A nanobody against a D-alanyl-D-alanine carboxypeptidase from Deinococci

The binder covers a surface of this carboxypeptidase made mostly of loops, with the start of a helix at one side. Aromatic rings, proline, valine and methionine offer nonpolar contact, while aspartates and an arginine supply charge.

Target sequence: MTEPKKNKDLAALFPECRVAVEAWLKQARATFPQFNINVSETRRTKERQEWLYAQGRTRPGPVVTYTLDSRHRAGLAVDLVVTRKLTPFKAEWDWRVWRAIYKAVPPEKYGLRPLDFEMVHLELINSDAILARRPAGLVIT

Starting nanobody: EVQLVESGGGVVQPGGSLRLSCVASRIGYSPMSMAWYRQTPGNQRDWLATISVWGSTKYADSVKGRFTVSRDNAKNTVYLQMNSLRPEDTALYYCRDNMPNYWGQGTLVTVSS

Backbone model:
């Protein structure tokens, strides 16, 4: 019934993903000092992913996810939030701003990619291979 | 401050077509993804289609092959082309962007002889 808590902790990420996200964030923040560029979510539990999946299906509201098998459950993805320092409580949702950020600091150079339908989501490009290999230390929650 | 305005609804016969539009009103704002929903009385809004900023699309099974979503980013406009309309398509149609808390006002589509 109640929304399961978000996790924003980079320590919850699979180690390769954490290294990539930290490196990208460092460069993005240096490149755009007028913005606050922060992590809004890292790892999701199965319960939280199911809660989000139910929105727009069995729970009211818009559809926000198309899968139960999110990369967030394996710690292979993050969601970002951008605000302007002059208006720090207003999240930036204009895709042109997001395109400018990603053009200046391409996630692909860090082994990350945004989703086509959700530009705020970055995940490891090799996440399919990691999931198939099931390396030691991979936890799916 | 950002308002979504749906238009193009009306009365149409079964088998007919309509094209709905959704315009984001603020100059300079361009939403990432846009989606169409519909609602009948006493029911929650049902998702129909989503289009990304790049033109990729997803459709609910109930409308695949009959409805097409498209967008014109220069005009901040998303369209829903509805073909082969059926009486069960009668509903209030809404658009929504990917940004939390933005719904359009809705446009009424009635499919009736």
């Amino acid at each position: 019934m109640t929304e399961p808590k978000k996790n924003k902790d980079l320590a919850a990420l699979f180690p390769e993903c954490r290294v990539a996200v930290e490196a990208w964030l460092k460069q993005a923040r240096a490149t755009f000092p007028q913005f606050n560029i922060n992590v809004s979510e890292t790892r999701r539990t199965k319960e939280r992913q199911e809660w989000l999946y139910a929105q727009g299906r069995t729970r009211p509201g818009p559809v926000v996810t198309y899968t139960l098998d999110s990369r967030h459950r394996a710690g292979l993805a993050v969601d970002l939030v951008v605000t302007r320092k002059l208006t720090p409580f207003k999240a930036e949702w204009d895709w042109r701003v997001w395109r400018a950020i990603y053009k200046a600091v391409p996630p692909e150079k860090y082994g990350l990619r945004p989703l086509d339908f959700e530009m705020v989501h970055l995940e490891l490009i090799n996440s399919d291979a990691i999931l198939a290999r099931r390396p030691a230390g991979l936890v799916i929650t | 401050e950002v308002q979504l305005v749906e238009s193009g609804g009306g009365v149409v016969q079964p088998g007919g077509s309509l094209r709905l539009s959704c315009v984001a009103s603020r100059i300079g704002y361009s939403p990432m993804s846009m989606a169409w929903y519909r609602q009948t009385p006493g029911n929650q809004r049902d998702w129909l289609a989503t289009i990304s900023v790049w033109g990729s699309t997803k459709y609910a099974d109930s409308v695949k092959g009959r409805f097409t979503v498209s967008r014109d980013n220069a005009k901040n406009t998303v369209y829903l082309q509805m073909n082969s309309l059926r009486p069960e398509d009668t509903a209030l149609y809404y658009c929504r962007d990917n940004m939390p808390n933005y719904w359009g006002q809705g446009t009424l589509v009635t499919v009736s002889s």

Numbering runs sequentially along each chain rather than following an antibody scheme. The nanobody's CDR1 loop lies against target Trp93, Asp94, Trp95 and Arg96. CDR2 gathers around target Asp116 and Phe117, while framework residues and part of CDR3 cover target Pro62, Val63 and Tyr66.

No affinity has been measured here: every structure and outcome is a prediction. Each variant is built on and compared with the template, the best design so far. All mutations are in the binder.

Variant 1. W54F and T57V alter CDR2, where Trp54 packs against target Trp95, Asp116 and Met119, and Thr57 grazes target Phe117. Predicted affinity increases, and this variant becomes the template. Phe54 keeps the contact with Asp116, and Val57 remains marginal. With packing reduced, the contacts do not explain the gain, and neither mutation can be credited alone.

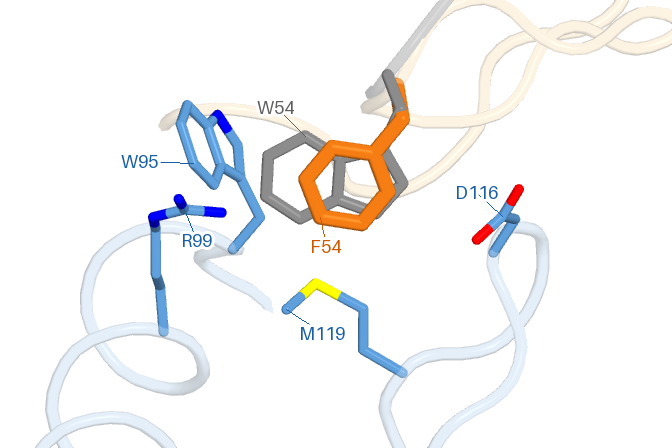
W54F is shown near target Trp95, Asp116 and Met119, with the old side chain gray, the new one orange and target residues blue. Here and below, any dashes link polar atoms that lie close in one sampled model; the discussion ignores those that don't recur across predictions.

Variant 2. V53W enlarges a CDR2 valine resting on target Trp95 and Met119, and N98L replaces a CDR3 asparagine that brushes target Trp93. The pair is expected to hurt badly and is dropped. No reliable complex emerges. An indole may be too large for the valine's place, though Leu98 could also be responsible.

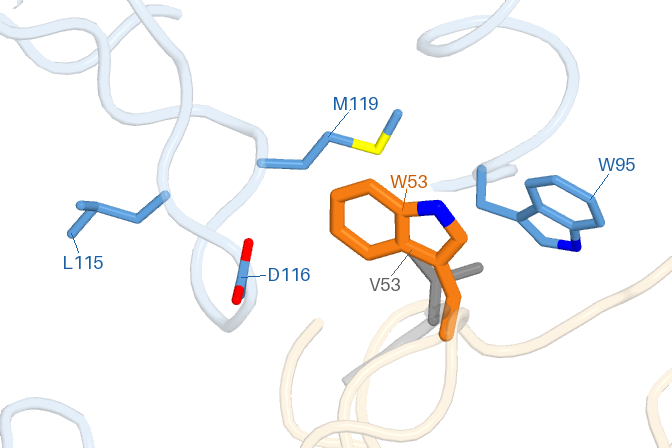
V53W is shown with target Trp95, Leu115, Asp116 and Met119.

Variant 3. Y29L and F54V exchange rings for aliphatic side chains. Tyr29 in CDR1 packs on target Trp93 and Asp94, and Phe54 on target Asp116. Predicted affinity is far lower, so the template stands. The binder has no dependable placement, perhaps because branched side chains cannot reproduce the broad, flat contact of a ring.

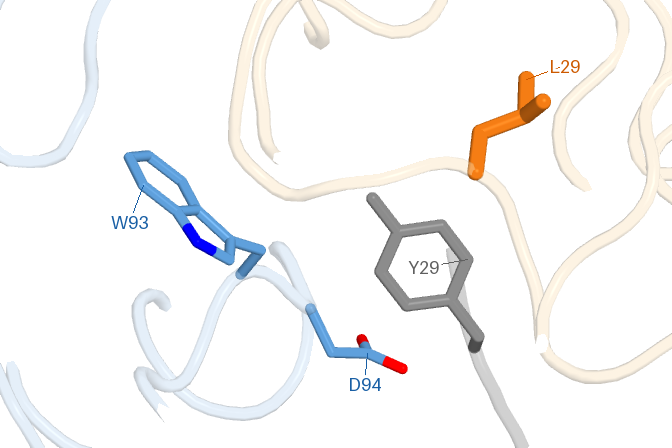
Y29L appears beside target Trp93 and Asp94, with the variant laid onto the earlier design's pose.

Variant 4. Y29A removes the ring lying against target Trp93 and Asp94. T50I replaces a CDR2 threonine that hydrogen-bonds to target Tyr66 and packs on target Phe117. Together they are predicted to be harmful and are not kept. Ala29 only skims target Asp94 and Arg96, and binder Ser30 stops packing on that arginine. Ile50 meets both aromatic partners but has no hydroxyl to bond with. Either the lost packing or the lost bond could account for the decline.

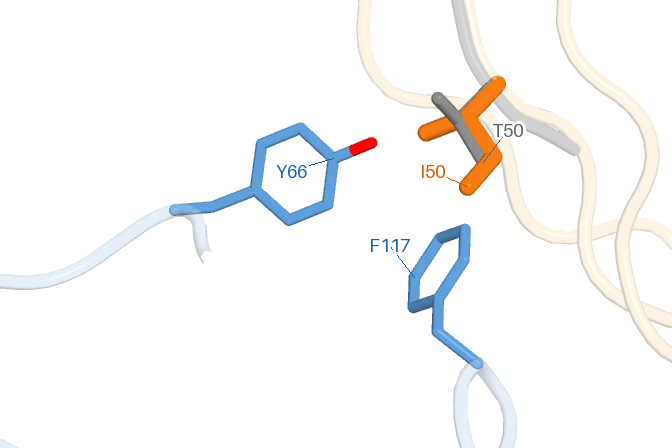
T50I is shown with target Tyr66 and Phe117.

Variant 5. P31L changes a CDR1 proline in light contact with target Trp95, while F54L changes the ring on target Asp116. By the model, this variant is much less likely to bind, and it is set aside. Its position on the target is uncertain. Proline may help hold CDR1 in shape, and leucine may be a poor substitute for the ring at 54.

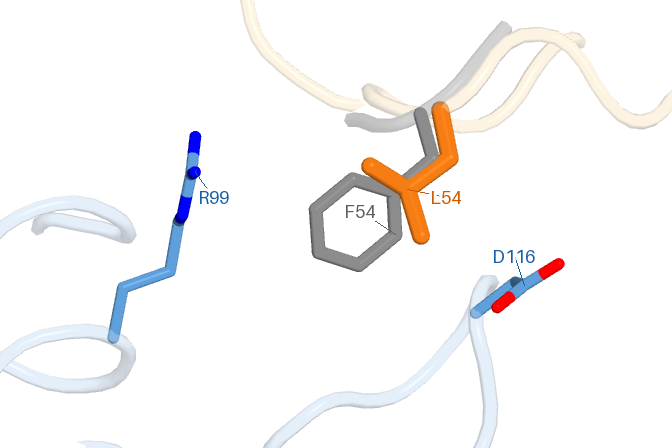
F54L is shown near target Arg99 and Asp116.

Variant 6. M32Y and S52Y introduce tyrosines. Met32 in CDR1 nestles among target Trp93, Trp95, Trp98, Met119 and Val120, and Ser52 in CDR2 sits against target Asp116 and Phe117. Predicted affinity decreases sharply, leaving the template unchanged. No convincing pose is found. A flexible methionine can follow the contours of a hydrophobic hollow where a rigid ring probably cannot, and the serine's place may also be too tight.

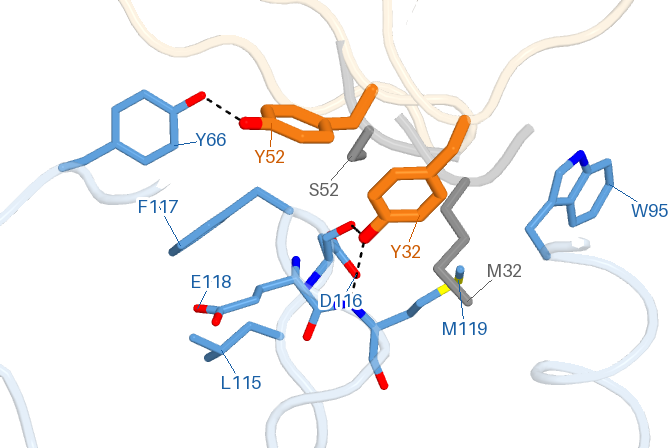
M32Y and S52Y are shown among target residues including Tyr66, Trp95, Asp116, Phe117 and Met119.

Variant 7. Y29F removes the hydroxyl from the ring on target Trp93 and Asp94, and S30R lengthens its neighbor. Ser30 makes a backbone hydrogen bond to target Asp94, bonds backbone to backbone with target Trp95, and hydrogen-bonds to target Arg96, also packing on the latter two. The combination is predicted to be very harmful and is discarded. The model cannot place the binder with confidence. Arg30 would bring bulk and positive charge beside Arg96, which seems a likelier cause than the missing hydroxyl.

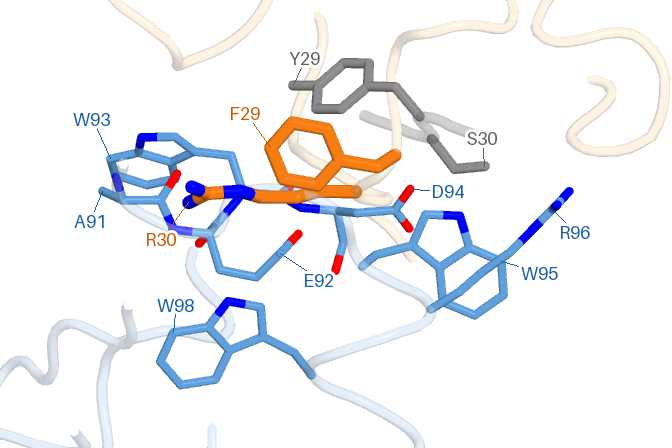
S30R and Y29F appear by target Trp93, Asp94, Trp95 and Arg96, with the variant laid onto the earlier design's pose.

Variant 8. S30K and S52R put long, positive side chains in place of Ser30, bonded to target Asp94 through Arg96, and Ser52, against target Asp116 and Phe117. Predicted affinity falls steeply, and neither is retained. No trustworthy pose results. Although both sites have an aspartate nearby, there may be too little room to form a salt bridge.

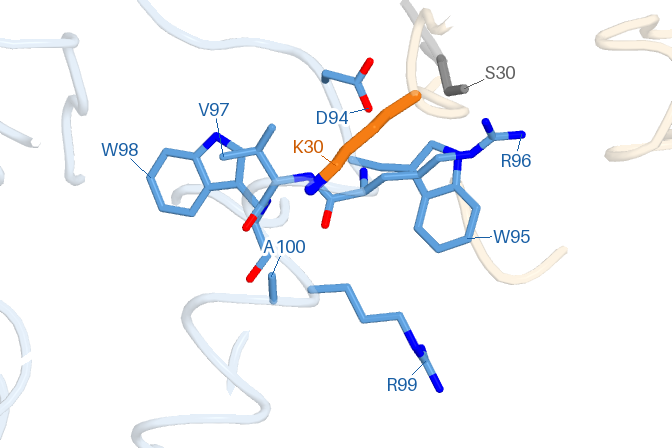
S30K appears near target Asp94, Trp95 and Arg96, with the variant laid onto the earlier design's pose.

Variant 9. S30K, at the serine bonded to target Asp94 through Arg96, is now paired with V53I, at the valine on target Trp95 and Met119. This is expected to hurt greatly, and the template stays. Ile53 preserves the valine's contacts. Lys30 packs on Trp95 but loses all the serine's hydrogen bonds, and binder Tyr29 leaves target Trp93. The damage therefore appears to center on CDR1.

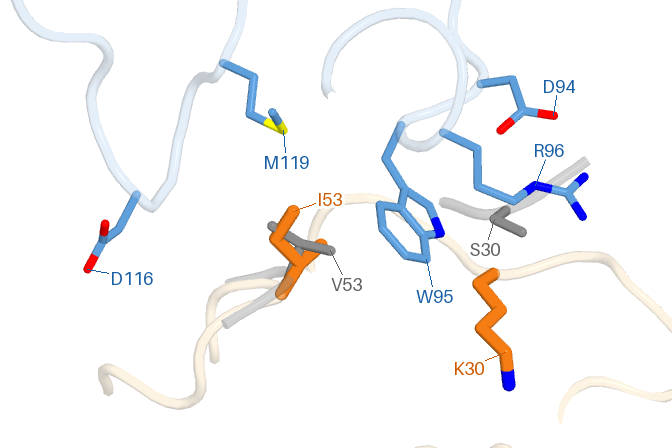
S30K and V53I are shown with target Asp94, Trp95, Arg96, Asp116 and Met119.

Variant 10. S52R replaces the serine against target Asp116 and Phe117, and N98L the asparagine at the edge of target Trp93. The model makes binding far less likely, so both are dropped. The binding geometry is unresolved. Crowding at 52 would fit the earlier tyrosine and arginine results, but Leu98 has also appeared in another poor variant.

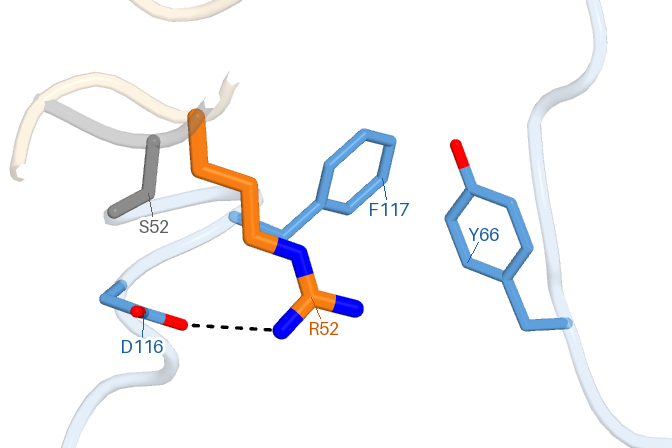
S52R is shown with target Tyr66, Asp116 and Phe117.

Variant 11. S56G removes a CDR2 side chain that hydrogen-bonds to target Asp116 and packs on target Phe117. V57T restores the original threonine where valine just reaches Phe117. Predicted affinity is lower, and the template is kept. Gly56 and Thr57 make only glancing contact with Phe117. Binder Phe54 gains target Met119, but Tyr29 loses target Trp93, and Ser30 loses its bond to target Asp94 and its packing on target Arg96. A more flexible CDR2 may let the whole binder shift.

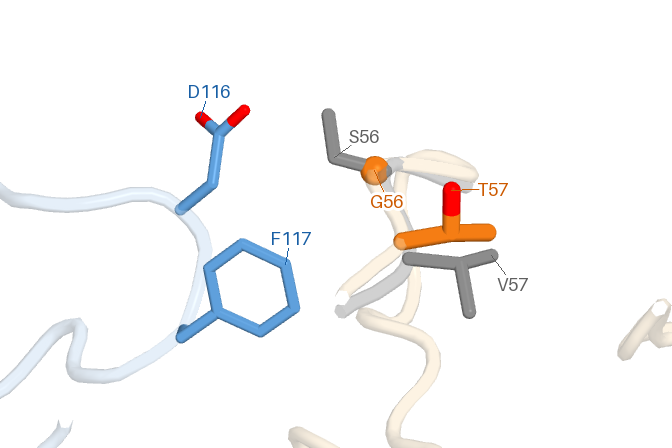
S56G and V57T are shown with target Asp116 and Phe117.

Variant 12. S30N puts an amide at the serine bonded to target Asp94 through Arg96, and V53D puts a carboxylate at the valine on target Trp95 and Met119. A large decrease in affinity is predicted, and the variant is abandoned. It settles into no clear pose. Burying a charge against nonpolar residues is probably costly, and asparagine may fit poorly at 30.

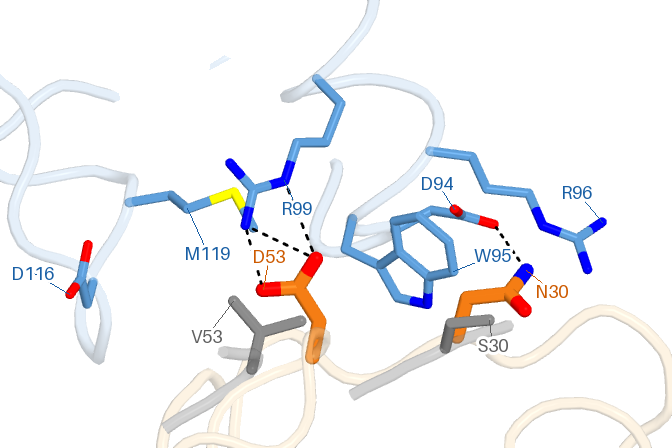
S30N and V53D are shown with target Asp94, Trp95, Arg96, Asp116 and Met119.

Variant 13. R26Y removes a CDR1 positive charge close to target Lys90, and S30D adds a negative one at the serine bonded to target Asp94 through Arg96. The pair is expected to hurt and is not carried forward. Tyr26 makes no lasting contact. Asp30 keeps the backbone bond with target Trp95 and forms a salt bridge with Arg96, but it lies near the like charge of Asp94 and no longer bonds to it. Those costs may outweigh the new attraction.

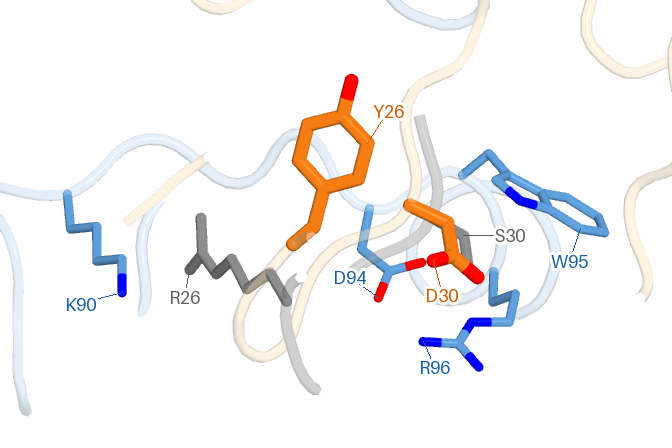
S30D and R26Y are shown with target Lys90, Asp94, Trp95 and Arg96.

Variant 14. S33N in CDR1 and P100S in CDR3 change residues that, in the template, lightly touch target Phe117 and Trp93, respectively. They are predicted to be helpful, and this becomes the new template. Asn33 packs on Phe117 and hydrogen-bonds to its backbone, while Ser100 stays peripheral. Binder Ser52 regains a bond to target Asp116, and binder Met99 gains a backbone bond to Trp93. The amide's longer reach and a CDR3 freed from proline may both contribute.

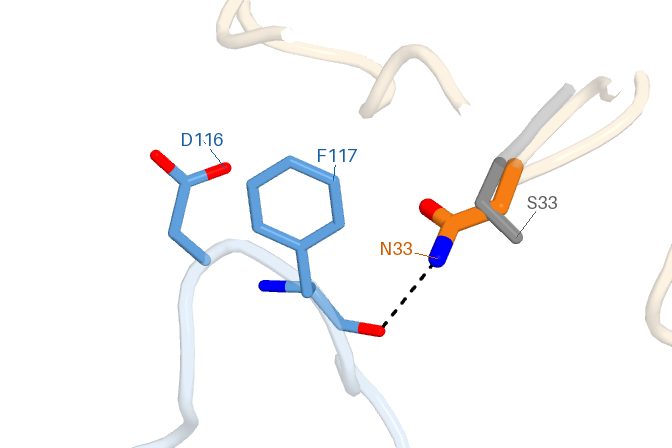
S33N is shown with target Asp116 and Phe117.

Variant 15. Y29L and S30P replace the ring on target Trp93 and Asp94 and the serine bonded to target Asp94 through Arg96. Predicted affinity is much lower, and both are rejected. Leu29 has no stable contact, and Pro30, which lacks a backbone NH, makes none of the serine's bonds. Binder Phe54 picks up target Trp95, but Met32 loses target Trp98 and Val120, suggesting that these neighbors help seat the methionine.

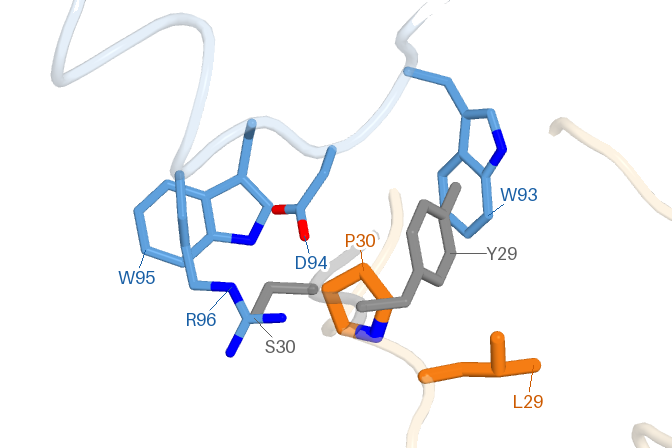
S30P and Y29L are shown with target Trp93, Asp94, Trp95 and Arg96.

Variant 16. S30G strips the side chain from the serine bonded to target Asp94 through Arg96, and S100V changes the serine skirting target Trp93. This variant is far less likely to bind, by the model, and the template holds. No credible arrangement is obtained. Glycine cannot supply the hydroxyl and may loosen the loop, so smallness alone is probably insufficient at 30, although Val100 may share the blame.

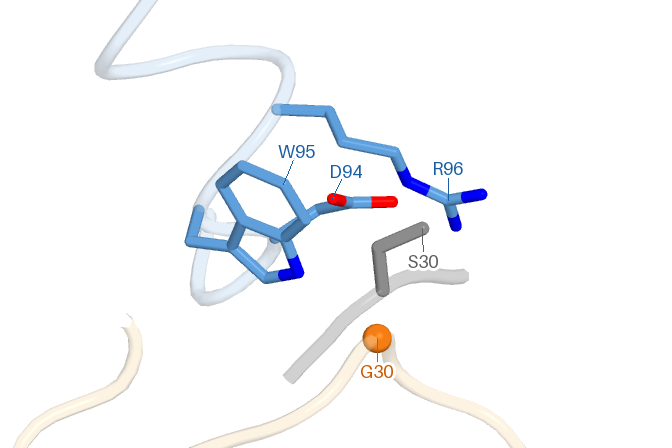
S30G is shown with target Asp94, Trp95 and Arg96.

Variant 17. R26V replaces the arginine near target Lys90, and S56A the serine that bonds to target Asp116 and packs on target Phe117. Predicted affinity is higher, and both mutations are kept. Val26 has no steady contact with the target. Ala56 still packs on Phe117, though its bond to Asp116 is gone and binder Ser52 also lets go of that aspartate. Relief of charge repulsion may explain the gain, while alanine, unlike glycine, preserves packing at 56.

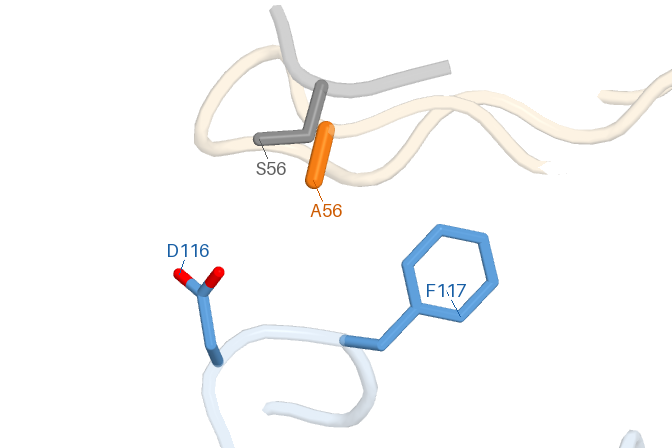
S56A is shown with target Asp116 and Phe117.

Variant 17 is the best design overall, carrying R26V, S33N, W54F, S56A, T57V and P100S. Its interface is modelled with confidence, and its predicted affinity is far higher than that of the starting nanobody.

Final sequence: EVQLVESGGGVVQPGGSLRLSCVASVIGYSPMNMAWYRQTPGNQRDWLATISVFGAVKYADSVKGRFTVSRDNAKNTVYLQMNSLRPEDTALYYCRDNMSNYWGQGTLVTVSS

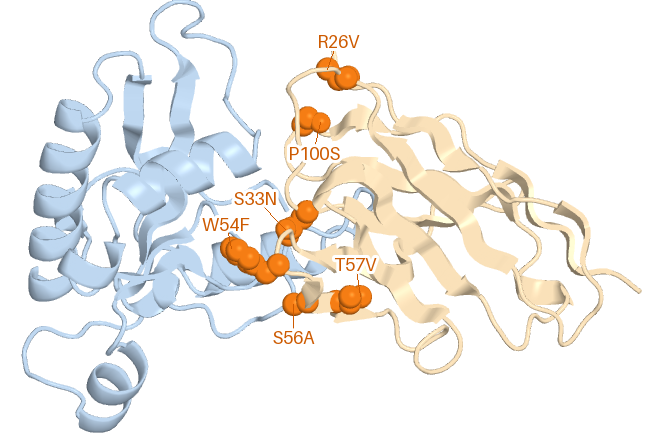
The whole final complex is shown with the target pale blue, the binder pale orange and the side chains that differ from the start as orange spheres.

Because mutations came in pairs, preferences at single positions are inferences. Against the target stretch from Trp93 to Arg96, the predictions favor the binder's original Tyr29, Ser30 and Met32: a ring for packing, a small hydroxyl residue for close hydrogen bonding, and a flexible hydrophobe among the tryptophans. Every variant that changes one of them has lower predicted affinity.

Around target Phe117, they favor asparagine at binder position 33 to reach the backbone, threonine at 50 to bond with target Tyr66, and small residues at 52 and 56. A compact hydrophobe at 53 suits target Trp95, and phenylalanine at 54 suits target Asp116 and Met119. Hydrogen bonds to Asp116 appear dispensable. Binder Tyr37, Trp47, Lys58 and Arg96 cover the target patch of Pro62, Val63 and Tyr66, and binder Met99 meets target Trp93, but none of these is varied.

The predictions weigh against bulk at binder positions 32, 52 and 53, a negative charge at 53, aliphatic replacements for the rings at 29 and 54, glycine at 56, and possibly a positive charge near target Lys90. Most consistently, they favor leaving Ser30 in place.